# Nanobody substitutions at the helical face of a Streptomyces HEAT repeat protein

Target, a HEAT repeat domain-containing protein from Streptomyces (possibly one domain of it): MESAWEELNGSHAGRRRDLCLDAVGDVLETGRLTASEAERAVERLIGIAVCDEDHWVRESALHAVCTASTHYALPYRVVEPLAVGVDAFEPLLLPYVLAILGCTHDQAALPAVERFLQHSSPDVRREAEEAVSELHWSRGSARPTAP

Starting binder, a 126-residue nanobody: QVQLQESGGGLVQAGGSLRLSCAASGSIRRINAGGWYRQAPGKEREFVAGISSRGTTEYADSVKGRFTISRDNAKNTVYLQMNSLKPEDTAVYYCAVSDTFSMAGYTDGEDFYNYWGQGTQVTVSS

Folding the sequences together gives this model.
């Protein structure tokens, strides 16, 4: 983890910053961090996702948060900046954001997610539907069979 | 630009096995989901198997227990292991992938996939 963060901040890492974030995601995927360590990493990743100018850096940050949301219970307060800024994400990135919000299992995420149920992109609509389902079920069990 | 290359098709006797591979190259960053479809002459293309971003799998009823889908993210490759092949499995098999992440269970809708391969022929002789 720390070596990936250090390489991200190095002078030459600017061209490969997305790979540094993918490495952070790989560590999160192991599930071996404490919940506190994972939340701190996710907070840094979310800051990058909302603020960075590089599309692929933003994508890698969001992918790493999605990976963390599969292995850790992330409270809504940690991912709330994604909901507040949801309109700033382009369609390719929206499925990541919607998945992260759905995995909180917190009704606070629902207003941000519901707005995308009629989005023009099939991928965005599908993920919005899945996120709404996760939020209504509140337990995160295996999904019902898709239609 | 993304290119999908299927391989591993061919002629096999009934009861035999084949392993299909689908390697993604070009500007794809990652395979978030993979699927296999097939089309026999005069029929509509049908779903065979899918693997989601989370690694969950789904199969058409006609292939359950005989086919296994898998993925190797390091190689950007999706596989279909086909065992106990029947003449009814004869078709052109198409690989499909999505680079869009989803926490959802797999969907068998063709609109879910961004990229499609050219197809590989599988022929099962009686």
């Amino acid at each position: 983890m720390e070596s990936a963060w250090e390489e991200l901040n190095g002078s030459h890492a600017g061209r490969r910053r997305d790979l540094c974030l993918d490495a952070v995601g790989d560590v999160l995927e192991t599930g071996r961090l404490t919940a506190s360590e994972a939340e701190r990493a996710v907070e840094r990743l979310i800051g990058i996702a909302v603020c960075d100018e590089d599309h692929w850096v933003r994508e890698s940050a969001l992918h790493a948060v999605c990976t963390a949301s599969t292995h850790y219970a992330l409270p809504y307060r940690v991912v709330e900046p994604l909901a507040v800024g949801v309109d700033a994400f382009e369609p390719l990135l929206l499925p990541y954001v919607l998945a992260i919000l759905g995995c909180t299992h917190d009704q606070a995420a629902l207003p941000a997610v519901e707005r995308f149920l009629q989005h023009s992109s099939p991928d965005v609509r599908r993920e919005a539907e899945e996120a709404v389902s996760e939020l209504h079920w509140s337990r995160g069990s295996a999904r019902p069979t898709a239609p | 630009q993304v290119q999908l290359q299927e391989s591993g098709g061919g002629l096999v006797q009934a009861g035999g096995s084949l392993r299909l591979s689908c390697a993604a190259s070009g500007s794809i960053r990652r395979i978030n989901a993979g699927g296999w479809y097939r089309q026999a002459p005069g029929k509509e293309r049908e779903f065979v198997a899918g693997i989601s971003s989370r690694g969950t799998t789904e199969y058409a009823d006609s292939v359950k227990g005989r086919f296994t889908i898998s993925r190797d993210n390091a190689k950007n490759t999706v596989y279909l292991q086909m065992n106990s092949l029947k003449p009814e499995d004869t078709a052109v098999y198409y690989c499909a992938v999505s680079d869009t992440f989803s926490m959802a269970g797999y969907t068998d809708g063709e609109d879910f996939y961004n990229y499609w391969g050219q197809g590989t022929q599988v022929t099962v002789s009686s």

The site lies on the target's helices. Acidic D22 and E59 sit near W56 and H63, a largely nonpolar stretch includes C66, P95, Y96 and A99, and a charged stretch runs through D123, R126, E127 and E130. The starting nanobody reaches this surface with its CDR1 and CDR3 loops. Numbering is sequential along each chain and follows no antibody scheme.

All structures and binding effects here are computed, and none has been measured. Each design is made from the best one so far, called the parent, and compared with it. Substitutions are always in the binder.

## CDR1 at the acidic patch

The first design carries R30D. In the parent, this CDR1 arginine forms salt bridges with target D22 and E59 and rests against H63. The design ranks lower, and no reliable bound arrangement emerges. Aspartate removes the positive charge and would bring a negative one toward the target's carboxylates, which probably accounts for the loss.

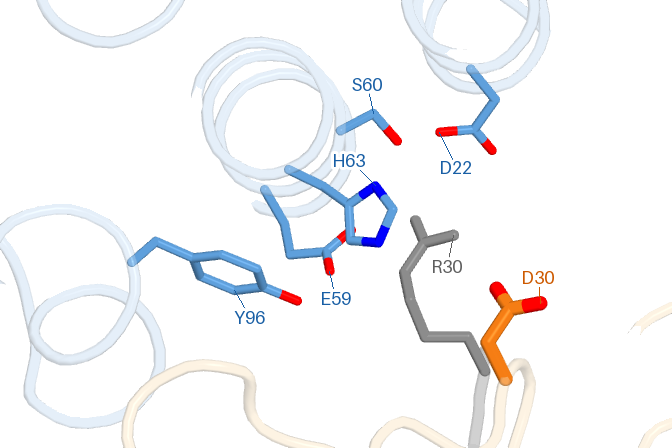
R30D overlaid on the parent's pose near target D22, E59 and H63, with the old side chain gray, the new one orange and target residues blue. Throughout, dashed lines are the polar contacts of just the one model drawn; a bond that most other predictions lack is treated as absent in the text.

R30S replaces the same salt-bridging arginine with a small, neutral residue. The result is a large predicted loss, again with an uncertain pose. Serine introduces no repulsion, so losing the arginine's charge and reach appears sufficient to do the damage. Why serine fares worse than aspartate is unclear.

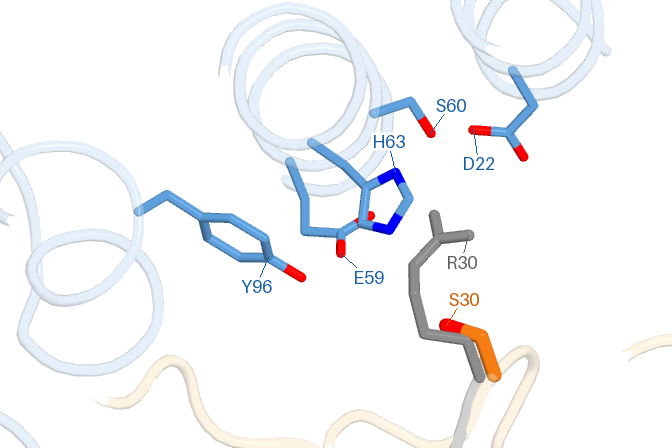
R30S overlaid on the parent's pose, with target D22, E59 and H63.

## CDR3 along the charged stretch

T100V alters a CDR3 threonine that hydrogen-bonds to target D123 and packs against it. This design scores above the starting nanobody and becomes the parent. Valine has a similar branched shape, with a methyl in place of the hydroxyl. It gives up the hydrogen bond, stays against D123 and also touches P95, suggesting that nonpolar packing is worth more here than the polar contact.

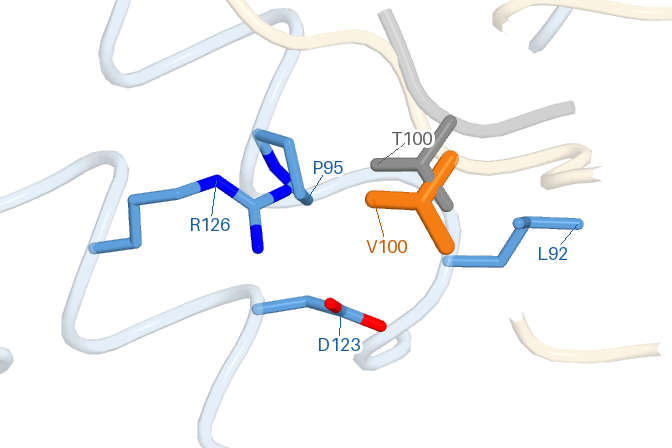
T100V beside target P95 and D123.

Further along CDR3, Y106S shortens a tyrosine that only grazes target R126 and E130. The ranking is essentially unchanged, and the parent is retained. Serine makes no lasting contact and the binder shifts its pose, so the ring seems to contribute little.

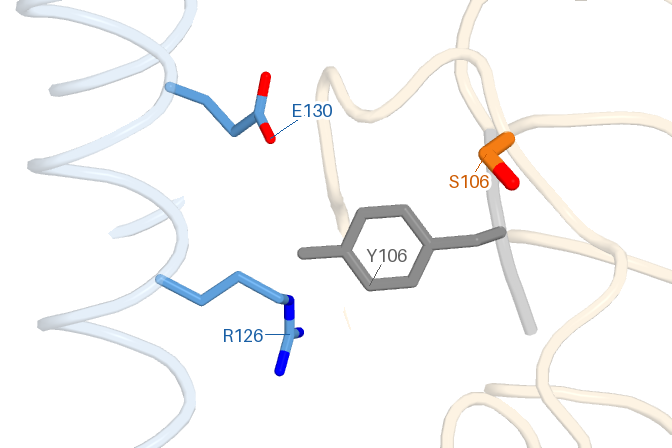
Y106S with target R126 and E130.

## CDR1 from W56 to Y96

I28R puts arginine in place of a CDR1 isoleucine that brushes target W56. The substitution is predicted to weaken binding and is dropped. The model cannot place this binder reliably, leaving the cause open. Isoleucine may help shape the loop, or a long charged chain may fit poorly here.

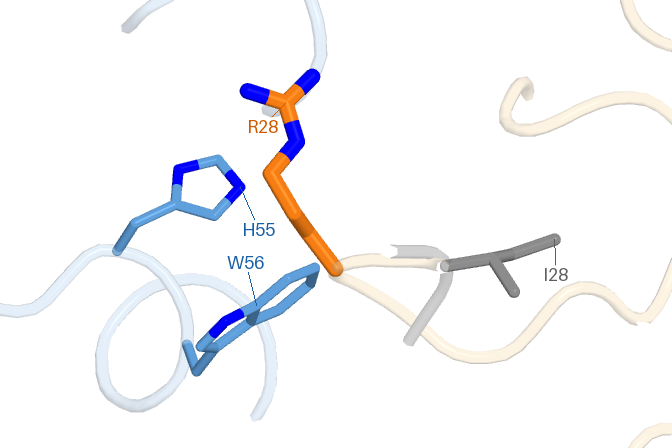
I28R overlaid on the parent's pose near target H55 and W56.

R30N revisits the arginine that pairs with target D22 and E59 and lies against H63. It scores far below the parent and yields no dependable pose. Asparagine can donate hydrogen bonds but is short and uncharged. Like aspartate and serine, it presumably cannot stand in for a long, positive side chain.

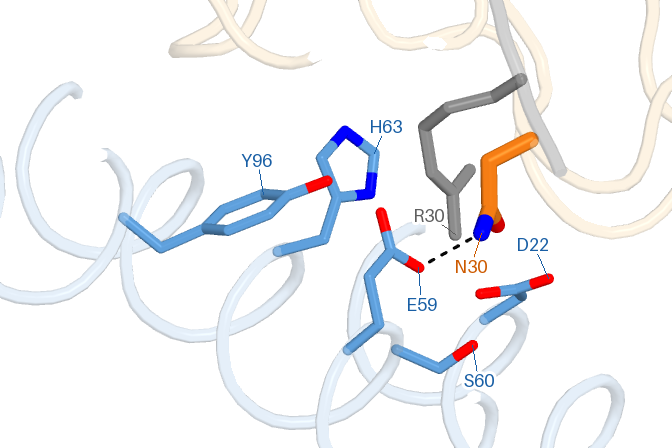
R30N with target D22, E59 and H63.

N32M replaces the CDR1 asparagine that hydrogen-bonds to target Y96. The design ranks lower. Methionine settles against H63 instead, and the binder moves on the target. The new packing apparently does not compensate for the lost hydrogen bond.

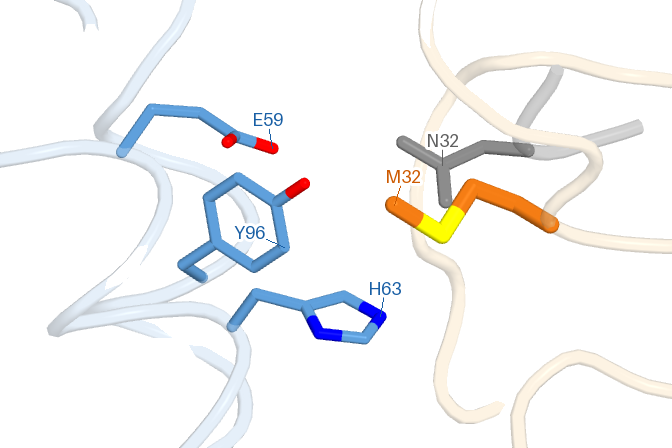
N32M among target E59, H63 and Y96.

## The central contacts and their CDR3 neighbors

S102K and F112Y are introduced together in CDR3. In the parent, S102 hydrogen-bonds to target R126 and E127, while F112 packs against R126. The pair brings a predicted loss, with no well-defined complex. Lysine might crowd the serine's position or be repelled by R126, but the effect cannot be assigned to either substitution.

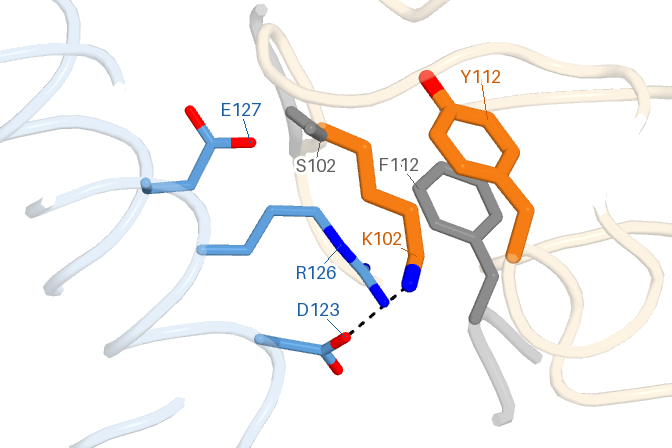
S102K and F112Y near target D123, R126 and E127.

In CDR1, N32S offers a shorter polar side chain where asparagine bonds to target Y96. It scores below the parent, which is kept. Serine holds no persistent contact. Elsewhere, binder R29 comes close to the like-charged target R15, and binder M103 loses its packing on target E134. Both serine and methionine give up the Y96 bond, suggesting that asparagine has the length and chemistry this position needs.

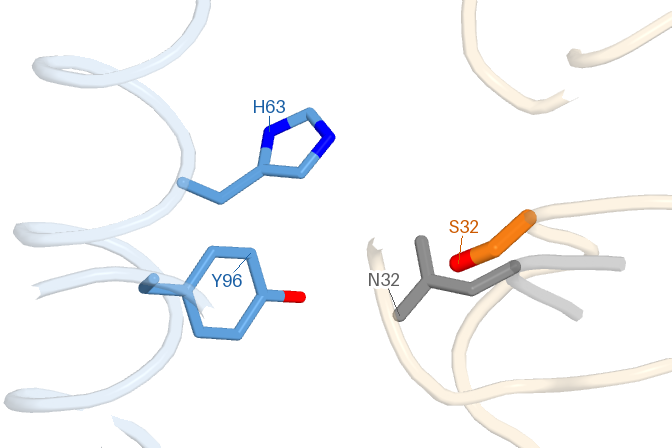
N32S with target H63 and Y96.

M103T changes a CDR3 methionine that packs against target A99, C103 and E134 and hydrogen-bonds to E127 through its backbone. The substitution is predicted to strengthen binding and is carried forward. Threonine keeps the backbone bond, adds a side-chain bond to E127 and packs against E130. Binder S102 loses its own bond to E127, while R54 in CDR2 gains hydrogen bonds to target T70 and the backbone of C66. A short hydroxyl side chain plausibly suits the glutamate, although the new CDR2 contacts may share in the gain.

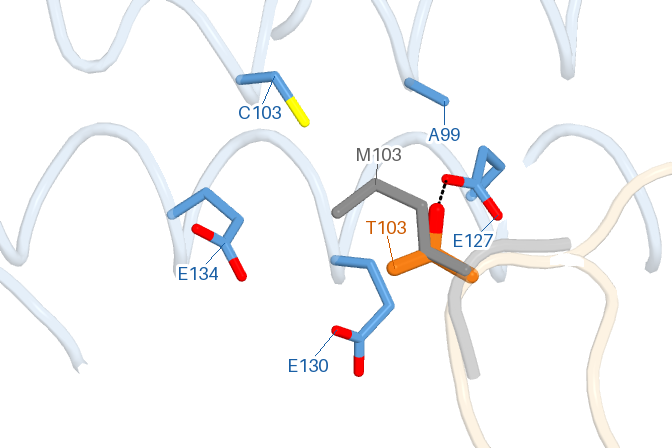
M103T among target A99, C103, E127, E130 and E134.

G109S adds a side chain at a CDR3 position with no persistent target contact. The design ranks higher and becomes the parent. Serine also stays clear of the target, and binder R54 trades its hydrogen bond to target T70 for packing. These contacts do not explain the gain, though replacing a flexible glycine could steady the loop.

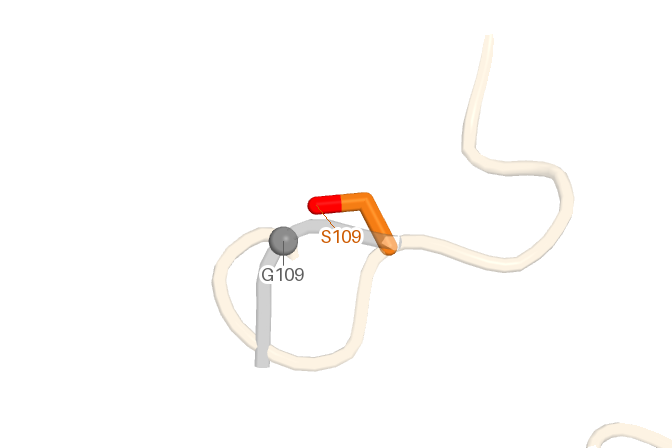
G109S, with no target residue close enough to be drawn.

F112N replaces a CDR3 phenylalanine that now only skims target R126. The design scores about level with the parent and is not adopted. Asparagine hydrogen-bonds to R126, but such a bond may gain little over bonding to water.

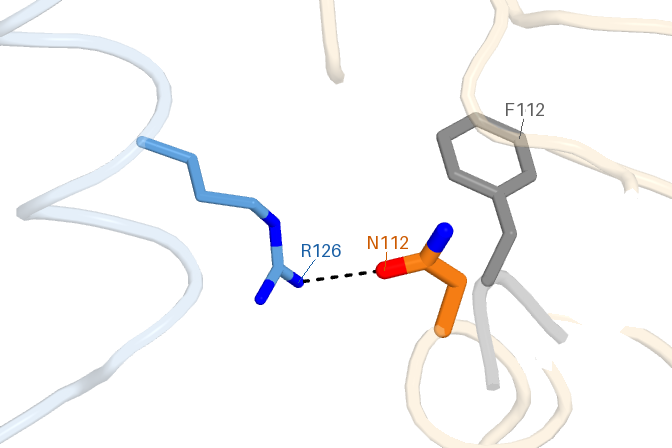
F112N beside target R126.

## Contacts across the three loops

R54Q alters the CDR2 arginine that hydrogen-bonds to the backbone of target C66 and packs against T70. A large predicted loss follows. Glutamine loses the backbone bond and keeps only a glancing contact with T70. Arginine's reach and hydrogen-bond donors probably matter here, even without a salt bridge.

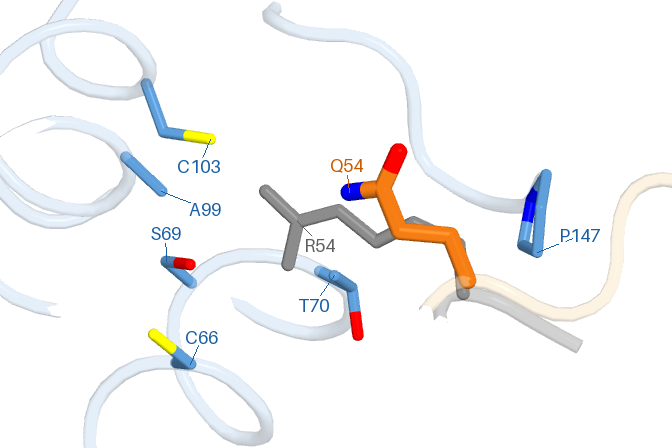
R54Q near target C66, S69 and T70.

The next design combines R29S in CDR1 with F112R in CDR3. Binder R29 forms salt bridges with target D18, D22 and E59, packs on W56 and hydrogen-bonds to S60, but also lies near the positive R16. Binder F112 lightly touches target R126. The design scores above the parent, and both substitutions are kept. S29 packs against target W56 and E59 and hydrogen-bonds to E59, while R112 makes no lasting contact. Relief of repulsion from R16 may offset the lost salt bridges, but neither substitution is tested alone, so the source of the gain is unresolved.

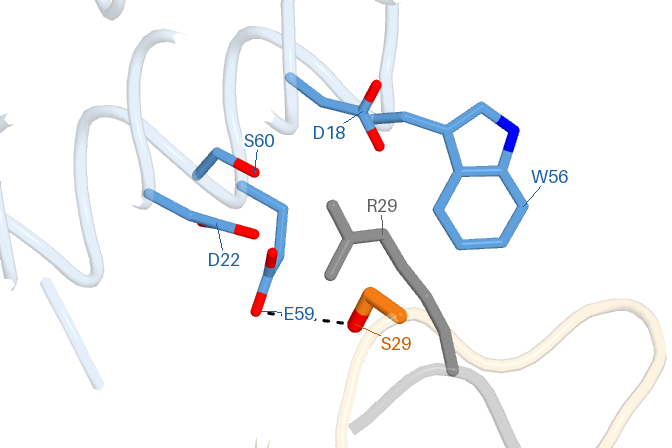
R29S with target D18, D22, W56, E59 and S60.

D99W installs tryptophan at a CDR3 aspartate that has only marginal contact with target L92. It ranks far lower, and the binder's placement becomes uncertain. A nearby leucine might seem a good partner for an aromatic ring, but the ring may not fit, or the aspartate may support the loop's shape.

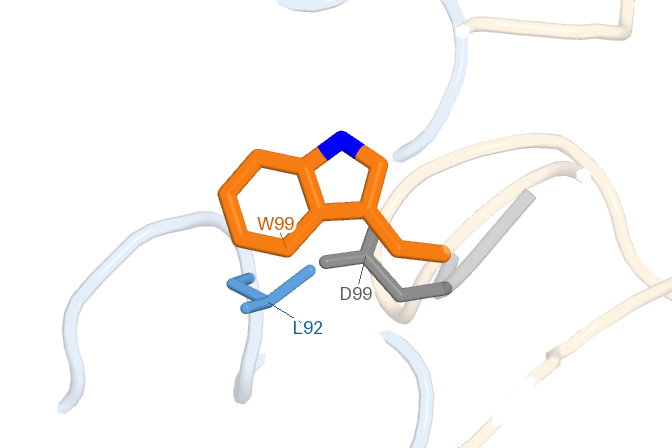
D99W overlaid on the parent's pose near target L92.

R30G and T103V are made together. Binder R30 pairs with target D22 and E59 and rests on H63, while T103 packs against target E127 and bonds to it through both backbone and side chain. The combination scores far below the parent, without a trustworthy pose. Valine lacks threonine's hydroxyl, but the earlier R30 results suggest that losing the arginine could explain the outcome alone.

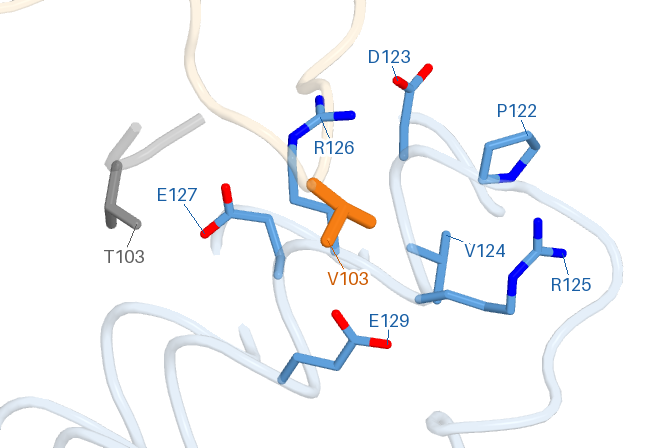
T103V overlaid on the parent's pose near target D123, R126 and E127.

S29Y enlarges the CDR1 serine that packs against target W56 and E59 and hydrogen-bonds to E59. Predicted binding is about the same, so serine stays. Tyrosine spreads over target H55, W56, E59 and L92 but loses the hydrogen bond, and the two effects may roughly cancel.

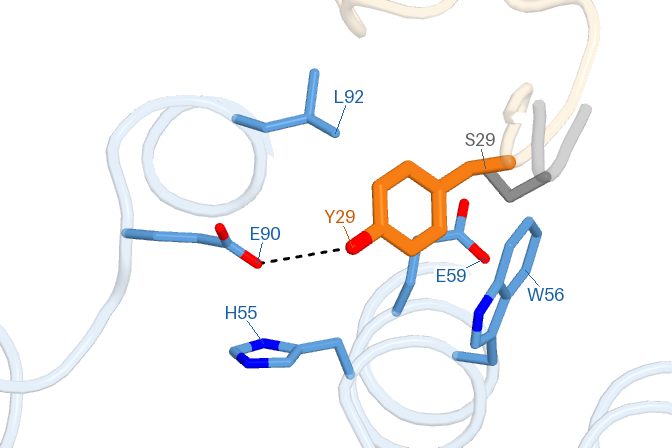
S29Y among target H55, W56, E59 and L92.

## The interface as a whole

The best design carries R29S, T100V, M103T, G109S and F112R. It ranks far higher than the starting nanobody, and its interface is modelled with confidence.

Final binder: QVQLQESGGGLVQAGGSLRLSCAASGSISRINAGGWYRQAPGKEREFVAGISSRGTTEYADSVKGRFTISRDNAKNTVYLQMNSLKPEDTAVYYCAVSDVFSTAGYTDSEDRYNYWGQGTQVTVSS

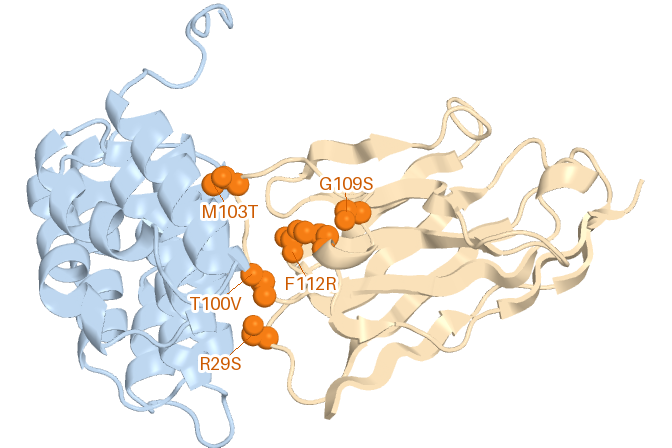
The final complex, with the target pale blue, the binder pale orange and side chains that differ from the start as orange spheres.

The predictions favor arginine at binder position 30, facing target D22 and E59, and at position 54, reaching toward T70 and C66. They also favor asparagine at 32 to hydrogen-bond with target Y96. In CDR3, they prefer nonpolar valine at 100, beside target D123, and threonine at 103, bonding to E127. Binder F101 packs against target C66, P95, Y96 and A99, although its role is never tested by substitution.

The margins appear more tolerant. Serine and tyrosine score alike at binder positions 29 and 106, the aromatic ring at 112 seems dispensable, and serine is favored over glycine at 109 without touching the target. The predictions argue against short or neutral replacements for R30, glutamine at 54, methionine or serine at 32, arginine at 28 and tryptophan at 99. Light contact with this target does not mean that a position is free to change, and an added contact does not guarantee a predicted gain.